Mutating an antibody Fv against a bacterial DUF1330 domain-containing protein

Target sequence: MAAYLLARVEVTDWDRYKEYTKKTPGAIAKYGGKFIVRAGDMVTLEGPEETRRVVLIEFPSFEKAKEFYYSHEYQEAKKLRAGAATGQFLAIDGVD

Starting antibody: VH: EVQLQQSGPELEKPGASVKISCMASGYNILEAYMNWVKQSNGKSLEWIGNIDPLEDITRYNQKFKDKATLTVDKSSSTAYMQLKSLTSEDSAVYYCARGPPGNRGSLFFPYWGQGTSVTVSS VL: DIVMTQSPATLSVTPGDRVSLSCRASQSIYFFLHWYQQKSHESPRLLIKYASESVIPSRFSGSGSGSDFTLSINSVEPEDVGVYYCQNSYTKTRTFGSGTKLEIK

Computed backbone of the complex, before any changes:
């Protein structure tokens, strides 16, 4: 069953963060992931306005989403955003 | 202070191409989408599309997808719009416009360039 | 695409008048409507977002929802001369109204 990685990111060093974004598509694809929200328009419908960048990635399974996150490939990419961004990264299982 | 400085007026012949620049200052160009808007006859406004310079992803109004190409050069902090196969219908003032940061970048436009006049002679 | 219809096309007023400019969408766009002012030889300037949220403190206020929207100017001043546009952001293709030109008599 499909699962999802939701990221909400506040960037403080854009040049370093861009280097991170160059690496992540390859790592995502290796674990069967695909972007389903990337640079999509977003509106806050209720509650405090969300001003961070939001990304949603679909993976073939909850296990694959977690495997991607802890992978060598992603953990190397993650180093590129250390000190350049803060955020929330959630792995969320889909319904059957 | 956010400022968007566009290139000067263009006079072109039918069938030519033109590339309009929009230099961003007062912020990092990667922070926000850059939008482009056409103003025809000094009144009619049409959204052309935008680019997310962080992800290099473009989105186009379907009317303009075969007319306009949007790019960004981070090193010069400059966004570009190329218009190809010009006709008299492309004669207009073209604006770059910056949305708010994050994924809200084409909902509304707080910041505008001064506009670039393109005239296509017949 | 959603058609945005503004009326009147031209509005001639006296300084001090309270005026209302109308914008109608061809279908409901809920609150996803924004207002701009464009003075002669200038680029557009955002006045109101989301139908009623003022971007700048001013004599301008917005109201309406769904398909009928109003921009109100509390007391018109000579500096308010220009063209006013509404803009839809409900649909993927952003569309603008044809504008209302505000003039001083």

The site spanned a helical patch (W14, D15, Y17, K18, T21), a loop stretch from R38 to L45, loop residues E49 to T51, and R53 on a strand. Numbering runs sequentially along each chain. Antibody residues are marked heavy-chain or light-chain, and unmarked residues are the target's. Each mutant was compared with the parent sequence, meaning the best design up to that point. All structures and effects described here are predictions from a model, and none was tested by experiment.

1. Heavy-chain L54N and E55Q altered CDR-H2, where the leucine lay against W14, Y17, K18, T21 and R53 and the glutamate formed a salt bridge with R38. In the model, the pair seemed unfavorable to binding. Asparagine lost packing with K18, T21 and R53, while glutamine made a hydrogen bond in place of the salt bridge. Reduced nonpolar coverage, lost charge or both probably mattered.

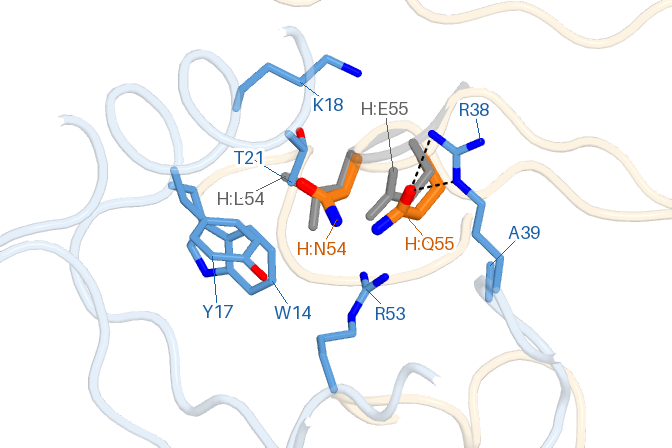
Heavy-chain L54N and E55Q near W14, Y17, K18 and R38, with old side chains gray, new ones orange and target residues blue. In every panel, a dashed line is a polar contact in that particular model; the description keeps to bonds found in a majority of the models.

2. Heavy-chain L30T, L54F and L107P replaced leucines touching W14 and K18, the helical patch, and D41 and V43, respectively. Predicted binding was severely impaired. The model could not place the antibody reliably, so no contacts explained the loss, though proline may have distorted CDR-H3.

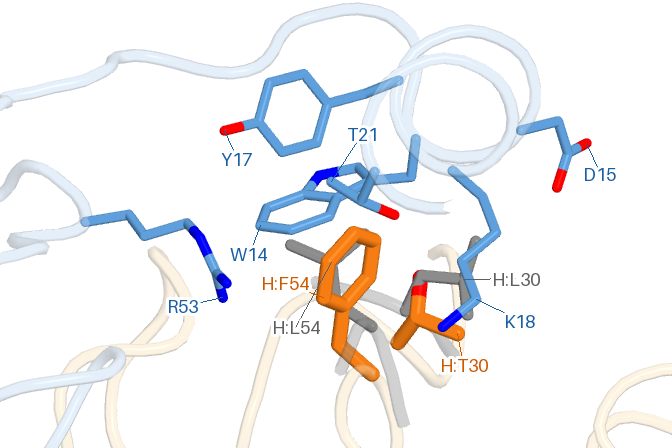
Heavy-chain L54F and L30T near W14, Y17 and K18.

3. Heavy-chain E55D shortened the acid paired with R38, and light-chain F32L changed a CDR-L1 residue resting on V43. As a result, predicted affinity was gained, and this mutant became the parent sequence. Aspartate bridged both R38 and R53, leucine still met V43, and light-chain Y50 gained a hydrogen bond to E49, although heavy-chain D56 lost its bridge to K18. Engaging both arginines may have helped, but neither mutation was isolated.

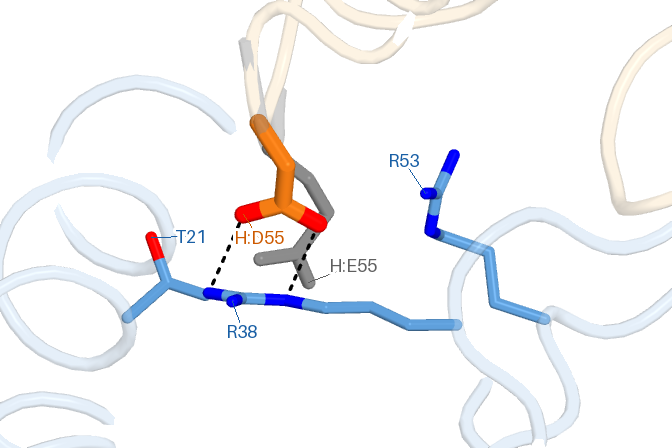
Heavy-chain E55D near R38 and R53.

4. Heavy-chain D52N neutralized an acid touching A39 and paired with R53, while heavy-chain D55E lengthened the one bridging R38 and R53. The pair seemed inconsequential for modelled binding, and the parent sequence stayed. Asparagine only grazed the target, but glutamate reached both arginines and heavy-chain D56 regained K18. Apparently, either acid could serve at heavy-chain position 55.

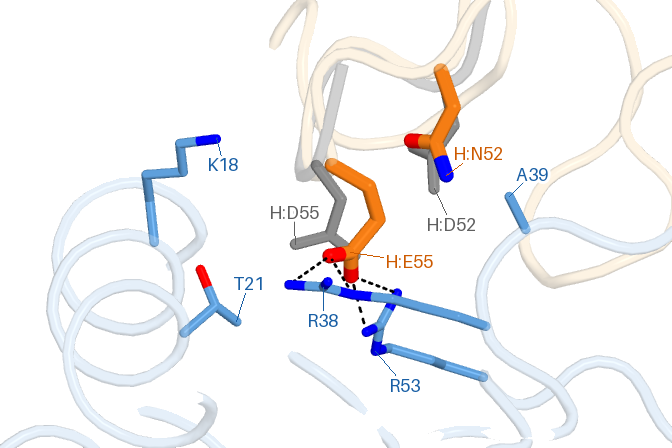
Heavy-chain D55E and D52N near R38, A39 and R53.

5. Heavy-chain I57N replaced an isoleucine lying against R38 and A39, and heavy-chain S106L replaced a CDR-H3 serine hydrogen-bonded to D41. Computed binding was impaired. Asparagine made no lasting contact, leucine touched D41 without bonding to it, and neighbors lost contacts with A39 and R53. Each new side chain probably mismatched its role, one being polar at a packing site and the other nonpolar beside an acid.

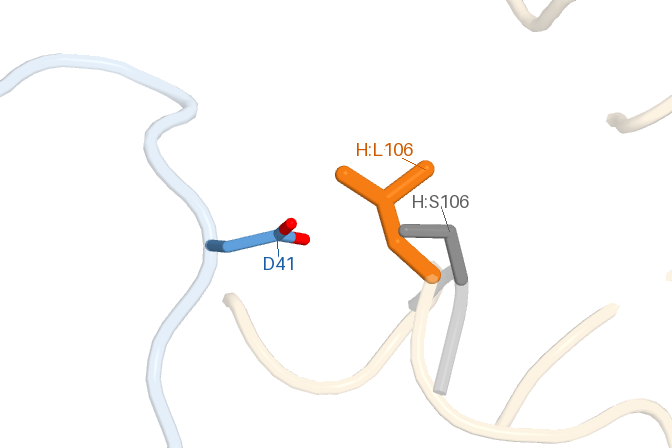
Heavy-chain S106L beside D41.

6. Heavy-chain Y33F removed the hydroxyl from a CDR-H1 tyrosine bonded to the A39 backbone. It came with heavy-chain L54F at the helical patch and heavy-chain G102D, at a glycine skimming T51 to R53. Predicted affinity was lost. Heavy-chain F54 kept the leucine's contacts and the aspartate made only faint ones, but heavy-chain F33 hardly reached A39. The missing hydrogen bond was a plausible cause, as was weaker CDR-H1 packing on W14 and K18.

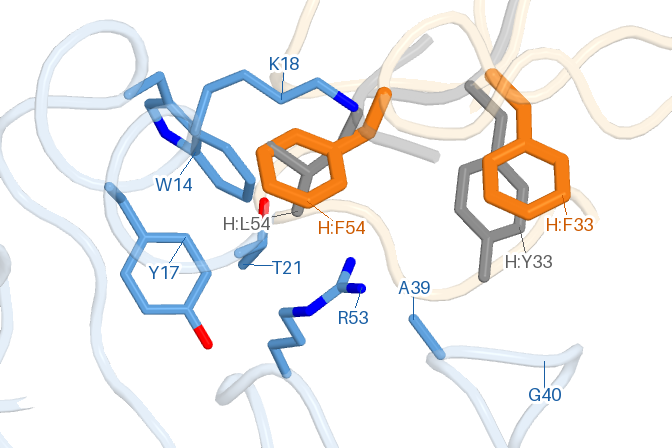
Heavy-chain L54F and Y33F near W14, K18 and A39.

7. Heavy-chain A32R changed an alanine with no stable contact, and heavy-chain Y33Q changed the tyrosine bonded to A39. Together they seemed favorable to predicted binding, and both were carried forward. Glutamine kept the backbone hydrogen bond, suggesting that a donor mattered more than a ring, while arginine only brushed W14. Salt bridges were reshuffled: heavy-chain D56 regained K18, but heavy-chain D52 lost R53 and heavy-chain D55 lost R38. The source of the net gain was unclear.

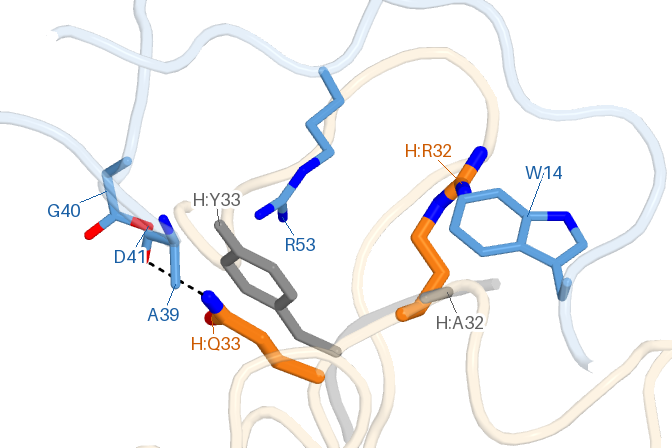
Heavy-chain Y33Q and A32R near W14, A39 and G40.

8. Heavy-chain P100G in CDR-H3 and light-chain E53Q in CDR-L2 changed residues that made no stable target contact. Modelled binding was preserved, and the parent sequence was kept. Neither replacement engaged the target, which probably explained the tolerance.

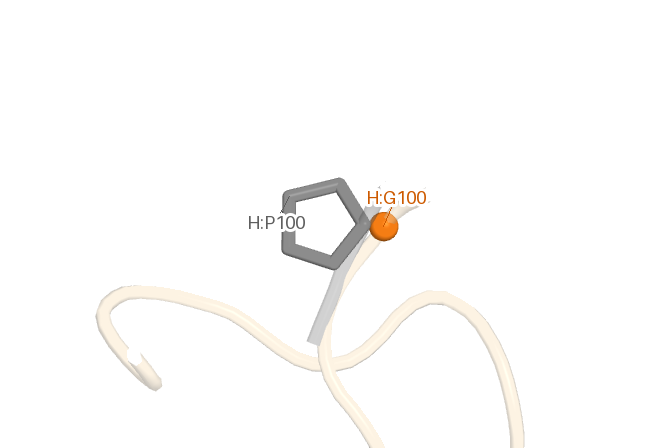
Heavy-chain P100G, with no target residue close enough to draw.

9. Heavy-chain L107A truncated a leucine lying against D41, and light-chain L32I reshaped the one on V43. Much predicted affinity was lost. Alanine scarcely reached D41, and isoleucine no longer held V43. Packing along this loop likely depended on side-chain reach and shape, since even a leucine isomer lost its contact.

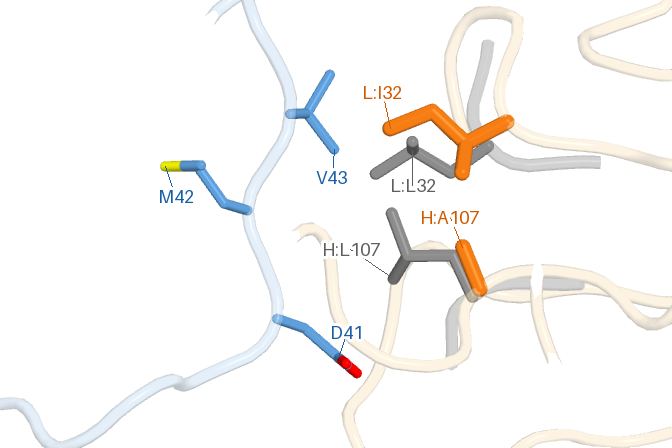
Heavy-chain L107A and light-chain L32I near D41, M42 and V43.

10. Heavy-chain N28L replaced an asparagine touching W14 and hydrogen-bonded to D15. Heavy-chain R32M and G102H changed residues in faint contact with W14 and with E49 to T51, respectively. The combination seemed strongly unfavorable to computed binding. Leucine kept W14 but could not bond to D15, methionine made no lasting contact, and histidine only skimmed T51. Salt bridges gained elsewhere did not compensate; the lost hydrogen bond or reduced loop flexibility may have been responsible.

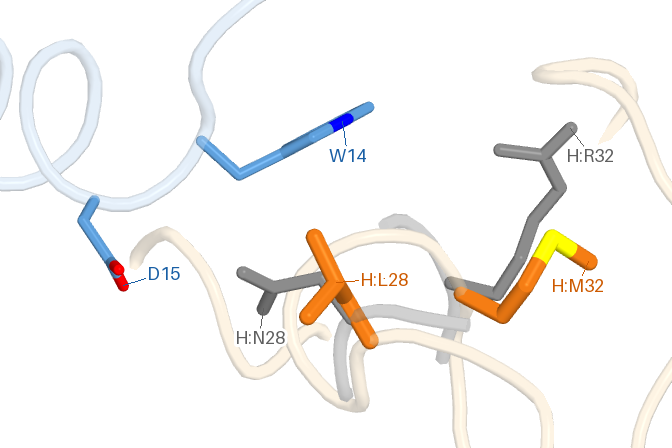
Heavy-chain N28L and R32M near W14 and D15.

11. Heavy-chain T58I in CDR-H2 was combined with light-chain Y90N and T93I in CDR-L3, all at positions without stable target contacts. Predicted binding was improved, making this the new parent sequence. The replacements did not engage the target either, so contacts did not explain the gain. An indirect effect on loop shape was possible.

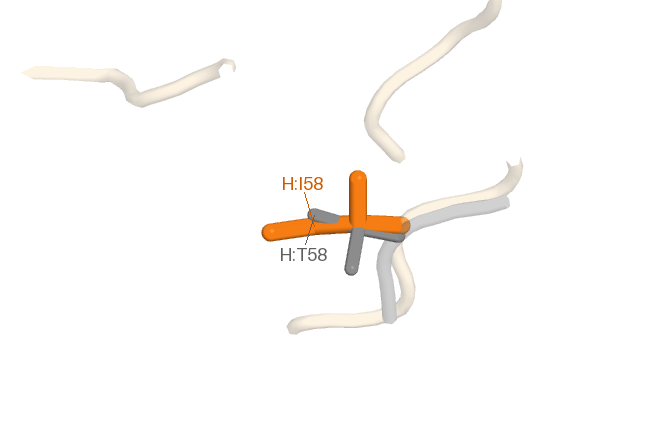
Heavy-chain T58I, with no target residue close enough to draw.

12. Heavy-chain Q33L and S106K replaced the glutamine bonded to the A39 backbone and the serine whose own backbone bonded to D41. As a result, computed affinity fell sharply. Both hydrogen bonds vanished, and CDR-H2 lost packing with A39 and T21. Leucine offered no side-chain donor, and lysine formed no salt bridge with D41, perhaps because it was too long for this spot.

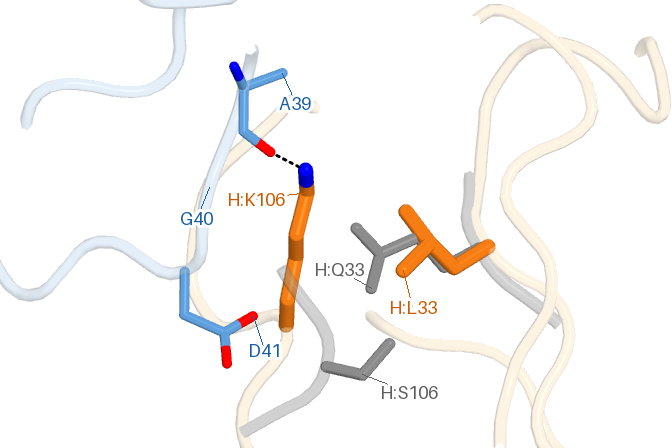
Heavy-chain S106K and Q33L near A39, G40 and D41.

13. Heavy-chain L30T, D56E and L107P altered a leucine on W14 and K18, an acid paired with K18, and a leucine on D41 and V43. They seemed highly unfavorable to modelled binding. Again, no trustworthy structure emerged. Sharing heavy-chain L30T and L107P with mutant 2 cast suspicion on those mutations without separating them.

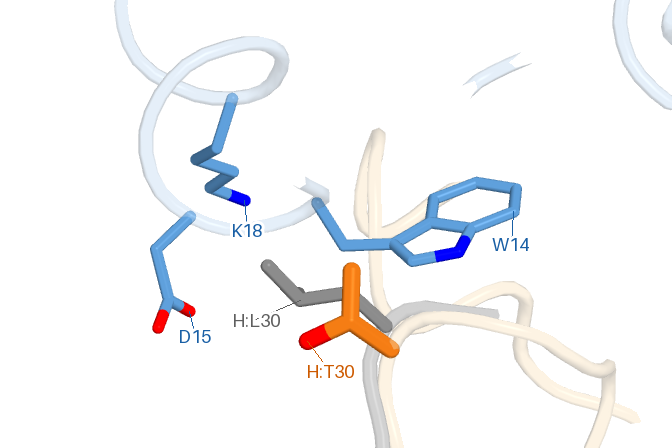
Heavy-chain L30T near W14, D15 and K18.

14. Heavy-chain N28R, L54W and R104W replaced the asparagine at W14 and D15, the leucine on the helical patch, and a CDR-H3 arginine now lying against the like-charged R53. Predicted binding was greatly impaired. The new arginine paired with D15 but left W14. Heavy-chain W54 lost R53, while heavy-chain W104 touched W14, A39 and R53. The bulky rings may have displaced neighbors, since heavy-chain Q33 and D52 both lost A39.

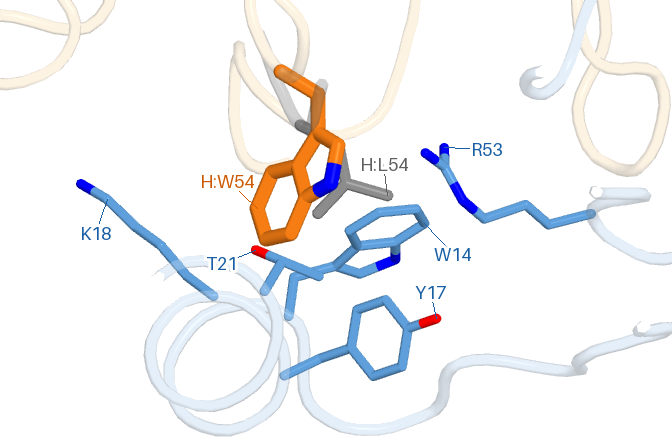
Heavy-chain L54W near W14, Y17, K18 and T21.

15. Heavy-chain D56W, I57E and R104Y changed the acid paired with K18, the isoleucine on R38 and the arginine beside R53. Modelled affinity was lost. Tyrosine lay against W14, R52 and R53, but tryptophan found no stable partner, glutamate only grazed R38, and CDR-H2 lost its contacts with A39. Those losses probably outweighed any relief of charge repulsion.

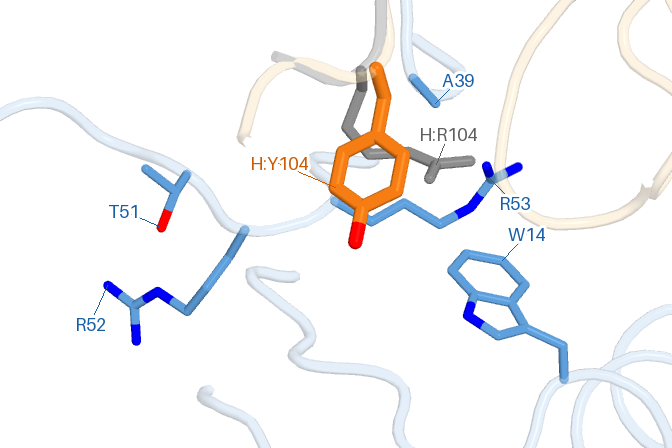
Heavy-chain R104Y near W14, R52 and R53.

16. Heavy-chain N28Y and E31D changed residues touching W14, the former also bonded to D15, while heavy-chain N103S shortened an asparagine bonded to the M42 backbone. The set seemed very unfavorable to predicted binding. The CDR-H1 replacements retained those contacts, but serine left M42 for E49, and heavy-chain L54 lost T21 and its backbone bond to K18. The cost may have come from that shifted fit.

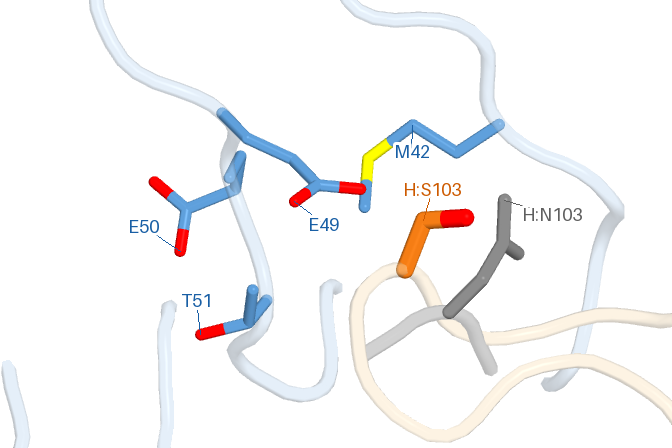
Heavy-chain N103S near M42, E49 and T51.

17. Heavy-chain P101G and light-chain E53Q changed residues lacking stable target contacts. Computed binding was preserved, and the parent sequence was retained. Neither gained a contact, and with mutant 8 this suggested that either CDR-H3 proline could give way to glycine.

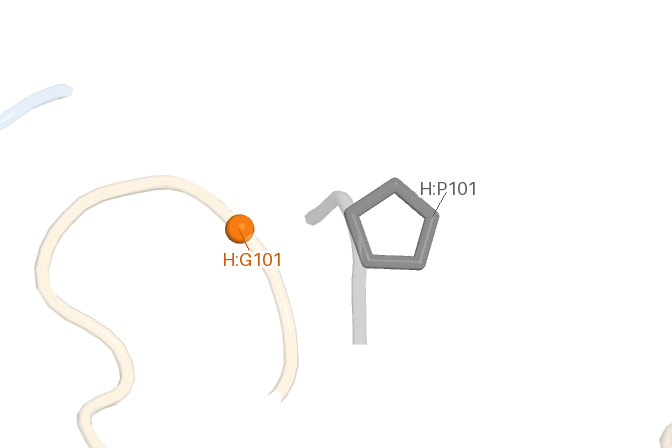
Heavy-chain P101G, with no target residue close enough to draw.

18. Heavy-chain L54H and N103D replaced the leucine on the helical patch and the asparagine bonded to M42. As a result, predicted affinity was lost. Histidine added a hydrogen bond to T21 but lost R53, and heavy-chain P53 lost its backbone bond to K18. Aspartate turned to T51 and R53, leaving the backbone of heavy-chain R104 to bond with M42. The rearranged contacts apparently suited the site less well.

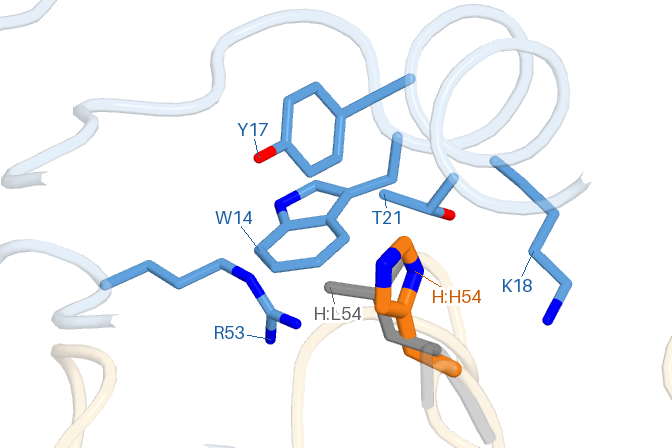
Heavy-chain L54H near W14, Y17, K18 and T21.

The best design was mutant 11, carrying heavy-chain A32R, Y33Q, E55D and T58I with light-chain F32L, Y90N and T93I. Its interface was modelled confidently, and it was predicted to bind far better than the starting antibody.

Final antibody: VH: EVQLQQSGPELEKPGASVKISCMASGYNILERQMNWVKQSNGKSLEWIGNIDPLDDIIRYNQKFKDKATLTVDKSSSTAYMQLKSLTSEDSAVYYCARGPPGNRGSLFFPYWGQGTSVTVSS VL: DIVMTQSPATLSVTPGDRVSLSCRASQSIYFLLHWYQQKSHESPRLLIKYASESVIPSRFSGSGSGSDFTLSINSVEPEDVGVYYCQNSNTKIRTFGSGTKLEIK

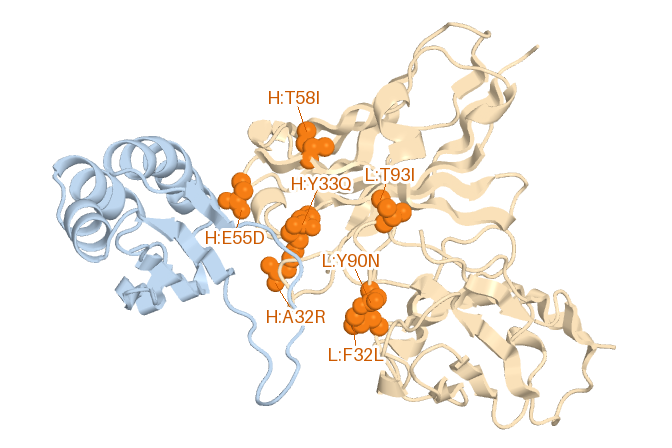
The final complex, with the target pale blue, the antibody pale orange and side chains differing from the start as orange spheres.

Since mutations always came in groups, the preferences at single positions remained inferences. At the helical patch, the predictions favored heavy-chain L30 and L54 for nonpolar packing, heavy-chain N28 for touching W14 while bonding to D15, and the acidic heavy-chain D56 opposite K18. Near R38 and R53, they favored either acid at heavy-chain position 55, beside the nonpolar heavy-chain I57.

Along A39 to L45, they favored hydrogen-bond donors to the target backbone, supplied by heavy-chain Q33, R59 and N103, and the small heavy-chain S106 beside D41, which also paired with light-chain R94. Heavy-chain L107 and light-chain F31 and L32 covered V43. The changes to avoid were polar or aromatic replacements of heavy-chain L54, loss of the donor at heavy-chain position 33, bulk at heavy-chain position 106, and alanine or proline at heavy-chain position 107. New contacts generally did not pay in the predictions when they came at the expense of this packing and backbone hydrogen bonding.